Engineer: The target is flagellar protein FlbD: MIEVTRLNGKGFMLNALHIEQIESFPDTTITLANGKKFVVKENEDQLQEKIISFYRKIQVISLNQGIEEFE

The starting antibody Fv, numbered sequentially along each chain, is: VH: EVQLVESGAEVKKPGSSVKVSCKASGGSIRYLVISWVRQAPGQGLEWMGRITLLPKNTRYAQKFQGRVTITADESTSTAYMELSSLRSEDTAVYYCARLILRDGQAIMNYWGQGTTVTVSS VL: QSALTQPASVSGSLGQSVTISCTGTSSDIRDDFKASWYQQHPGKAPNLMIYDTKRRRGVSNRFSGSKSGNTASLTISGLQAEDEADYYCSSSTKNTRTVFGGGTKLTVL

Structure prediction before any mutation:
């Protein structure tokens, strides 16, 4: 689950596995695999970061995928 | 370890199109963010756009909107950048790069070797 | 024109230090400004060196990043001949695009 924010400021949870597409017009629209759409405050960069982090947490991708180490 | 291997050099005439490929290894392209950056001779780096497959998302630099199309094919683990209506100022080295996001910032941590595209009359 | 401004060139002698600046000058730059630094040798692809104030794992500790407000700085200490290269900063915009600075040519004297 990832937390996203409606345009009115209310947060809600989405299962990131159900997210098929994101687009900005200029507000960001999330499209689920079933065709349902949500308009959210998060931009495309914020959403992609959340989605990739979720995939890593549930091990759809390896723990080190999408990670760069800094010192 | 992700490796990105780009297609070979191309010579094109003005008004034509070019399609550069970028093959990814070391993981599924499905979960990668692939960015495209070009560099004209003696000039700086210029970001063109990016793609991810899951979720489906593309983003283009304003300068290239309408001329650039970025796509990907999961079955071949290959991303593509197509630039249409070529002009002599499109002569450049075209790089693909893997992009990661940290604190909402795009960071290009792995780069292809570059593809030289020459547009000459 | 570029949302990120860098000096066109800097120079320093072997063993000395140089600093390259990168200033966000456009309203498109995010309020929480962070920059990345790339090194590029002639004929080679760019190489990520620093994100914000931290070095990429495996990058020499002679390279350091700092920032103040909308200006990021790359400092290279103990200059060596192989440090002669072009250096680019980059940052993400509010509209989810990436911008690069114009680049800085470092000459080691």
């Amino acid at each position: 689950m990832i937390e996203v924010t409606r345009l009115n400021g209310k947060g809600f949870m989405l299962n990131a596995l159900h997210i098929e597409q994101i687009e900005s017009f200029p507000d960001t629209t999330i499209t689920l695999a079933n065709g349902k759409k949500f308009v959210v405050k998060e931009n495309e960069d914020q959403l992609q970061e959340k989605i990739i982090s979720f995939y890593r947490k549930i091990q759809v991708i390896s723990l080190n995928q999408g990670i760069e180490e800094f010192e | 370890e992700v490796q990105l291997v780009e297609s070979g050099a191309e010579v094109k005439k003005p008004g034509s199109s070019v399609k550069v490929s970028c093959k990814a290894s070391g993981g599924s392209i499905r979960y990668l963010v692939i960015s495209w950056v070009r560099q004209a001779p003696g000039q700086g780096l210029e970001w063109m756009g990016r793609i991810t497959l899951l979720p489906k998302n593309t983003r283009y630099a304003q300068k290239f909107q309408g001329r650039v199309t970025i796509t990907a094919d999961e079955s071949t683990s290959t991303a593509y950048m197509e630039l249409s209506s070529l002009r002599s100022e499109d002569t450049a080295v075209y790089y693909c790069a893997r992009l990661i996001l940290r604190d909402g910032q795009a960071i290009m941590n792995y780069w292809g070797q570059g593809t030289t595209v020459t547009v000459s009359s | 024109q570029s949302a990120l401004t860098q000096p066109a060139s800097v120079s320093g002698s072997l063993g000395q230090s140089v600093t390259i600046s990168c200033t966000g000058t456009s309203s498109d730059i995010r309020d929480d400004f962070k920059a990345s630094w790339y090194q590029q040798h002639p004929g080679k692809a760019p190489n990520l060196m620093i994100y914000d104030t931290k070095r990429r794992r495996g990058v020499s500790n002679r390279f350091s990043g700092s920032k103040s407000g909308n200006t990021a700085s790359l400092t290279i200490s103990g200059l060596q001949a192989e440090d002669e290269a072009d250096y680019y900063c980059s940052s993400s915009t509010k509209n989810t695009r990436t911008v690069f600075g114009g680049g800085t040519k470092l000459t080691v004297l």

Analyst: Every structure and outcome here comes from computational prediction, with nothing measured in a lab.

Engineer: With H: and L: marking the binder's heavy and light chains, and target residues unprefixed, what does T to S at position L:96 do?

Analyst: Computed binding goes up, and this variant becomes the reference. In CDR-L3, threonine rests against N43, E44 and D45 and hydrogen-bonds to E44. Serine bonds to N43 and the backbone of E44 and D45, perhaps because it fits closer without the methyl group. L:K94 gains a backbone hydrogen bond to N43, while L:R30 loses its salt bridge with D45.

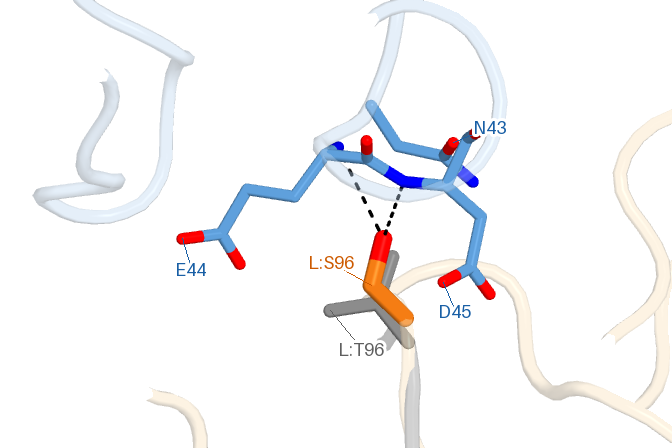
T to S at position L:96, with the old side chain gray, the new one orange, and target residues N43, E44 and D45 blue. The close-ups each come from a single predicted structure, whose polar contacts are dashed; the description keeps to bonds found in a majority of the models.

Engineer: What about Y to F at position H:31 with P to N at position H:55?

Analyst: That ranks far worse. In the reference, H:Y31 of CDR-H1 lies against Y55, V60 and I61, and H:P55 of CDR-H2 against I19, Q21, I22 and I51. The variant cannot be placed reliably, so its contacts are unknown. Polar asparagine may suit that largely hydrophobic patch poorly, but neither mutation is tested alone.

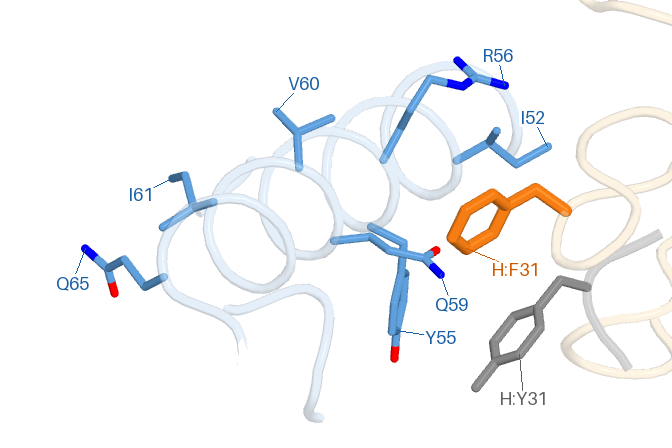
Y to F at position H:31, with target residues including Y55, V60 and I61.

Engineer: And N to R at position H:109, in CDR-H3?

Analyst: The ranking is about the same, so the reference stays. Arginine replaces a hydrogen bond to E68 with a salt bridge, but L:R56 loses its own bridge to E68. The binder seems simply to trade partners for that glutamate.

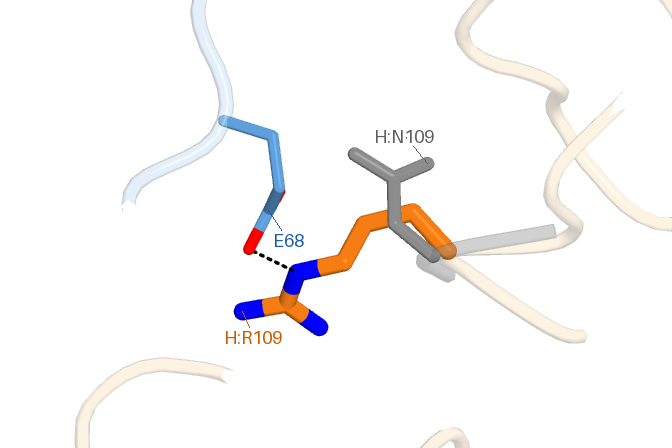
N to R at position H:109, beside target E68.

Engineer: How does T to H at position H:52, in CDR-H2, fare?

Analyst: Computed binding holds steady, and the mutation is not kept. Histidine touches Q48 as threonine does and adds a hydrogen bond to it, with no evident benefit.

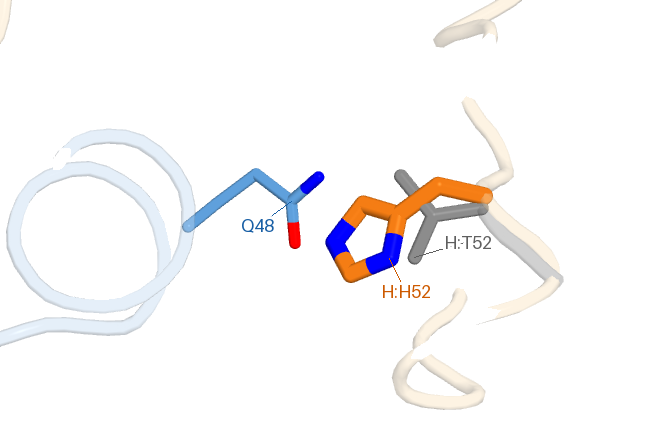
T to H at position H:52, beside target Q48.

Engineer: In the same loop, what about K to P at position H:56 with N to S at position H:57?

Analyst: The pair ranks worse, with no dependable bound arrangement. In the reference, the H:K56 backbone hydrogen-bonds to the backbone of E20 and I22, while H:N57 bonds to the I22 backbone and to E44. Proline lacks an amide hydrogen and could disrupt this pairing with the target's strand, though serine may also contribute.

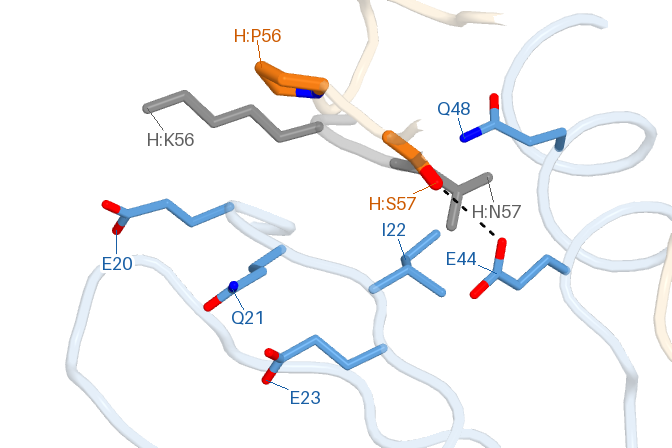
K to P at position H:56 and N to S at position H:57, with target residues including E20, I22 and E44.

Engineer: What happens with T to S at position H:52?

Analyst: It ranks better and becomes the reference. Threonine's packing against Q48 gives way to a hydrogen bond, and H:P55 loses contact with I19. Since histidine also bonds to Q48 without a gain, the advantage may lie in doing so with a small side chain.

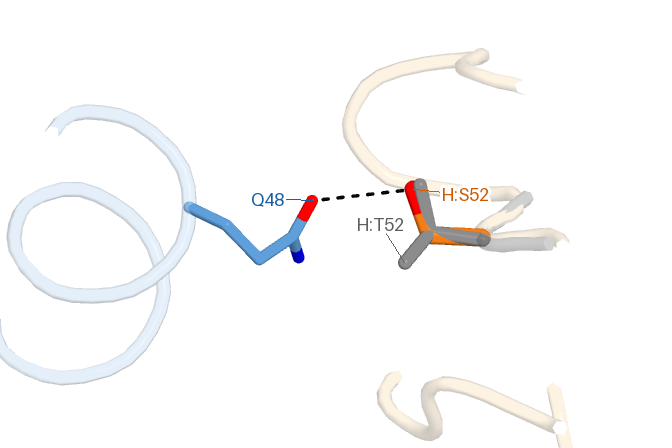
T to S at position H:52, beside target Q48.

Engineer: And S to R at position L:92, in CDR-L3?

Analyst: Computed binding goes down sharply. Serine only grazes D45, whereas arginine presses against it and forms a salt bridge. However, L:S96 loses its hold on E44, H:L101 comes off E49, and H:D103 ends up near the like-charged E49. The long side chain probably disturbs more than its salt bridge repays.

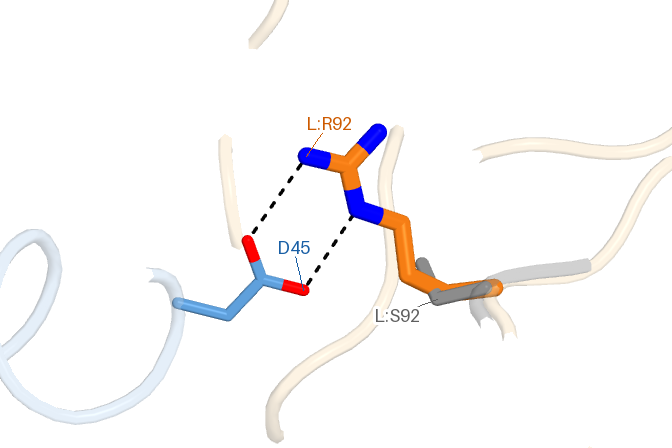
S to R at position L:92, beside target D45.

Engineer: What does D to K at position H:103, in CDR-H3, do?

Analyst: It leaves the ranking essentially unchanged, so aspartate stays. Both residues hydrogen-bond to E49 through their backbone, which may be why reversing the charge matters so little.

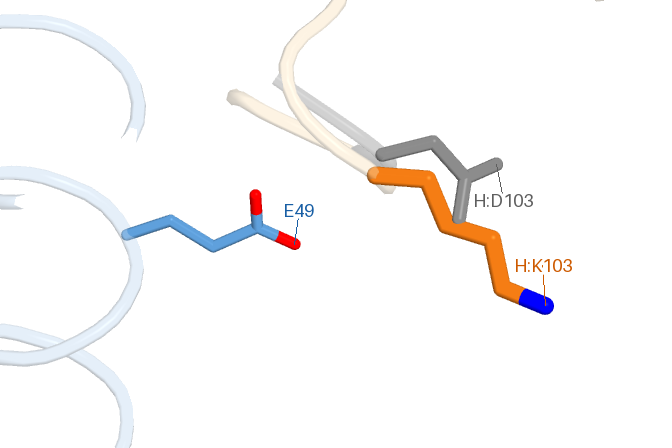
D to K at position H:103, beside target E49.

Engineer: How about K to R at position H:56 with N to S at position H:57?

Analyst: This variant ranks worse. Arginine keeps the backbone pairing and adds a salt bridge to E20 and a hydrogen bond to Q21. Serine still bonds to E44 but lacks asparagine's bond to the I22 backbone. That loss could outweigh the additions, although the two effects cannot be separated.

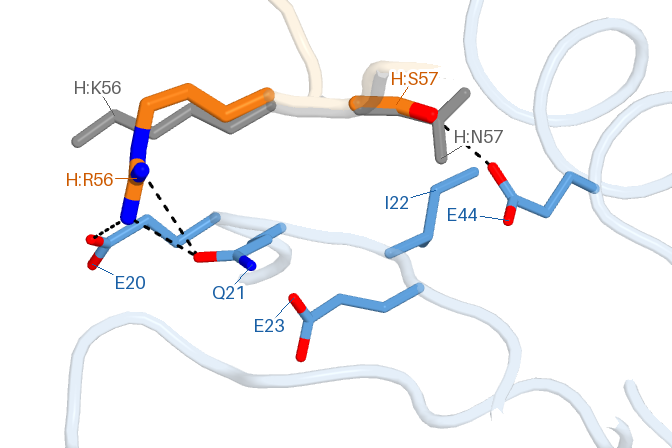
K to R at position H:56 and N to S at position H:57, with target residues including E20, Q21, I22 and E44.

Engineer: What comes of P to N at position H:55 with S to F at position L:96?

Analyst: Computed binding drops steeply, and no trustworthy complex emerges. The reference has proline against Q21, I22, Q48 and I51, and serine bonded to the backbone of E44 and D45. Asparagine may weaken the packing, and phenylalanine is bulky and has no hydroxyl, so either could be responsible.

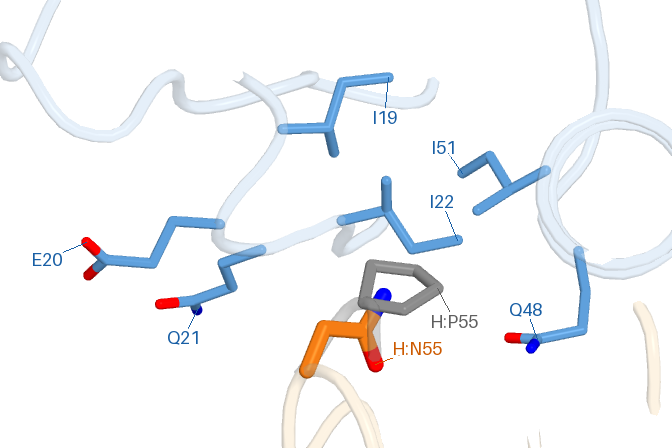
P to N at position H:55, overlaid on the earlier design's pose, with target residues including Q21, I22, Q48 and I51.

Engineer: And N to K at position H:57?

Analyst: It ranks far worse, with the binder's placement left uncertain. Asparagine's compact amide reaches both the I22 backbone and E44. Lysine might complement the glutamate's charge, but probably cannot reproduce that geometry.

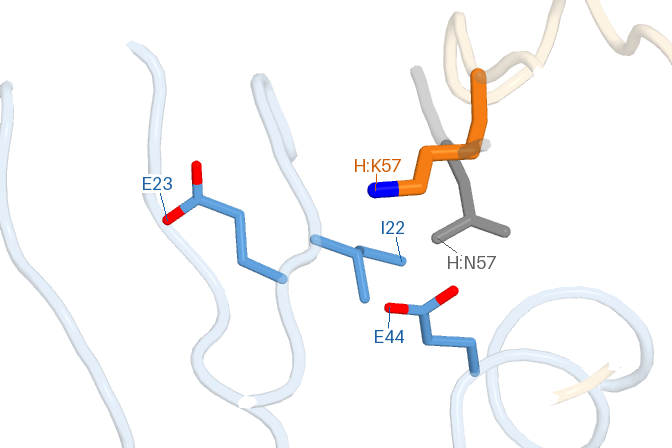
N to K at position H:57, with target I22, E23 and E44.

Engineer: What about L to F at both position H:54 and position H:101?

Analyst: Computed binding goes up, and both mutations enter the reference. In CDR-H3, H:F101 keeps leucine's contacts with D45, Q48 and E49 and extends along the helix to I52. In CDR-H2, H:F54 only brushes Y55, where leucine packs against it and makes a backbone hydrogen bond to Q48. H:N57 also gains a bond to Q48. The wider reach of H:F101 is a plausible cause, but no variant isolates it.

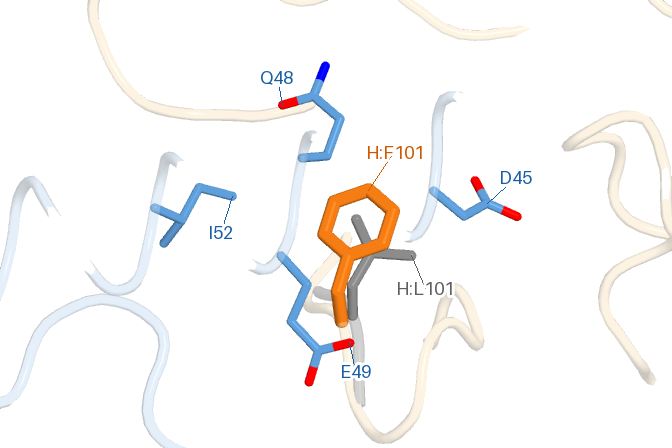
L to F at position H:101, with target D45, Q48, E49 and I52.

Engineer: How does F to I at position H:101 with G to F at position H:104 compare?

Analyst: It ranks worse. Isoleucine gives up the I52 contact. H:F104 retains glycine's backbone bond to E49 and adds packing against Q46 and E49, while H:D103 comes close to the negative E49. Poorer helix coverage, or the loss of glycine's flexibility, might explain the decline.

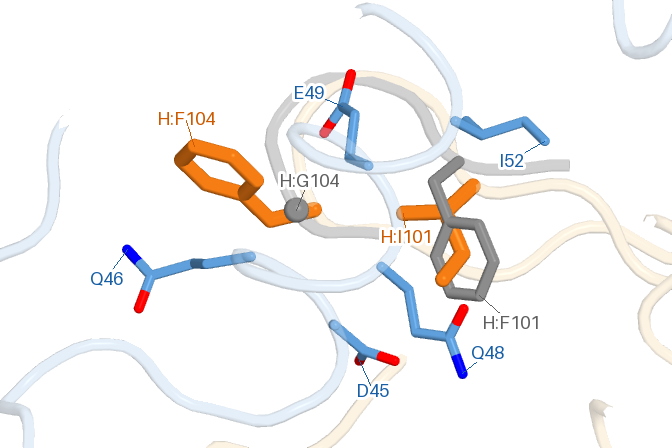
F to I at position H:101 and G to F at position H:104, with target residues including Q46, E49 and I52.

Engineer: And Y to F at position H:31 with P to W at position H:55?

Analyst: Computed binding falls a long way, and the new contacts cannot be assigned with confidence. The reference tyrosine meets Y55, V60 and I61, and the proline meets I22, Q48 and I51. Tryptophan may be too large or alter the loop's shape, but the missing tyrosine hydroxyl could matter too.

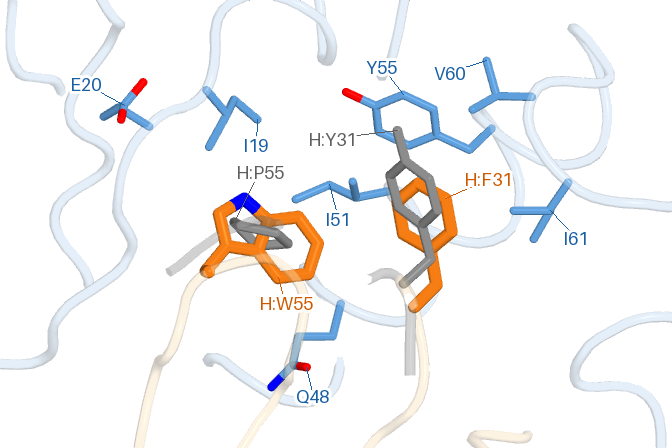
Y to F at position H:31 and P to W at position H:55, with target residues including I51, Y55, V60 and I61.

Engineer: What does S to N at position L:96 do?

Analyst: That variant ranks far worse. Serine nestles against E44 and D45 and bonds to their backbone, whereas asparagine keeps only the E44 contacts. H:F101 also loses I52, and a new salt bridge from H:R50 to E44 does not make up the difference. Together with the threonine result, this suggests a site with little room beyond serine.

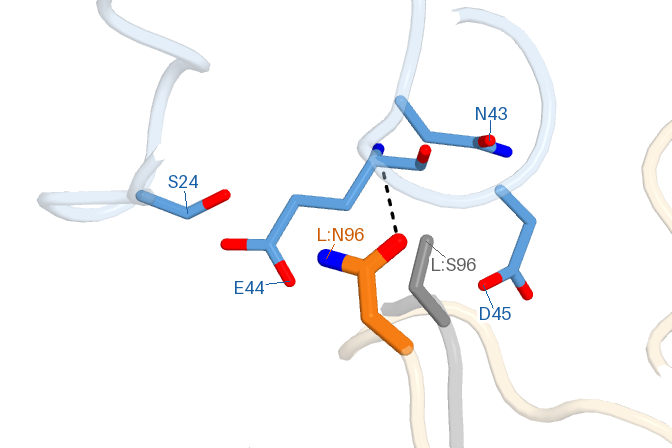
S to N at position L:96, with target S24, N43, E44 and D45.

Engineer: Which design ranks best overall?

Analyst: The one carrying T to S at positions L:96 and H:52, and L to F at positions H:54 and H:101. It ranks far better than the start, with moderate confidence in its predicted interface.

Its sequence is: VH: EVQLVESGAEVKKPGSSVKVSCKASGGSIRYLVISWVRQAPGQGLEWMGRISLFPKNTRYAQKFQGRVTITADESTSTAYMELSSLRSEDTAVYYCARLIFRDGQAIMNYWGQGTTVTVSS VL: QSALTQPASVSGSLGQSVTISCTGTSSDIRDDFKASWYQQHPGKAPNLMIYDTKRRRGVSNRFSGSKSGNTASLTISGLQAEDEADYYCSSSTKNSRTVFGGGTKLTVL

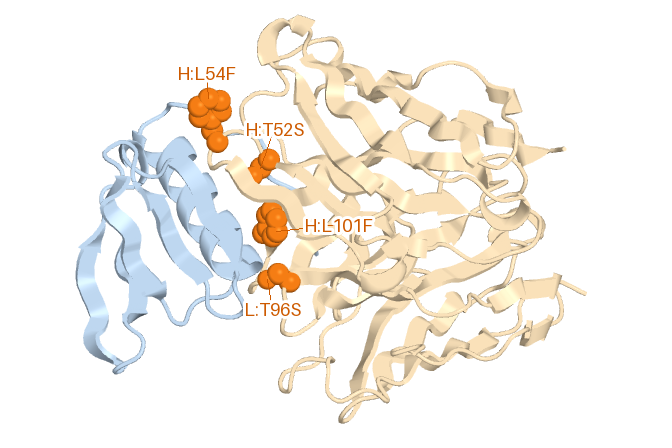
The whole final complex, with the target pale blue, the binder pale orange, and side chains that differ from the start as orange spheres.

Engineer: So what does FlbD want from a binder?

Analyst: Along the target's helix, the predictions favor small hydrogen-bonding side chains: serine at L:96 for the E44 and D45 backbone, and serine at H:52 for Q48. They also favor phenylalanine at H:101 reaching I52, judged only alongside H:F54. At the strand, they favor backbone pairing through H:56 and asparagine at H:57. H:Y31 and H:P55 cover hydrophobic patches and appear worth keeping, though that evidence comes from paired mutations.

The modelled interface also sets H:R50 and L:R30 against D45, H:R59 against E44 and L:R56 against E68, with L:L48 and L:Y51 cradling F70, although no variant tests those positions.

The predictions argue against larger side chains at L:96, arginine at L:92 and lysine at H:57. Although the site is acidic, no variant that adds positive charge ranks better, so a new salt bridge needs weighing against the contacts it may displace.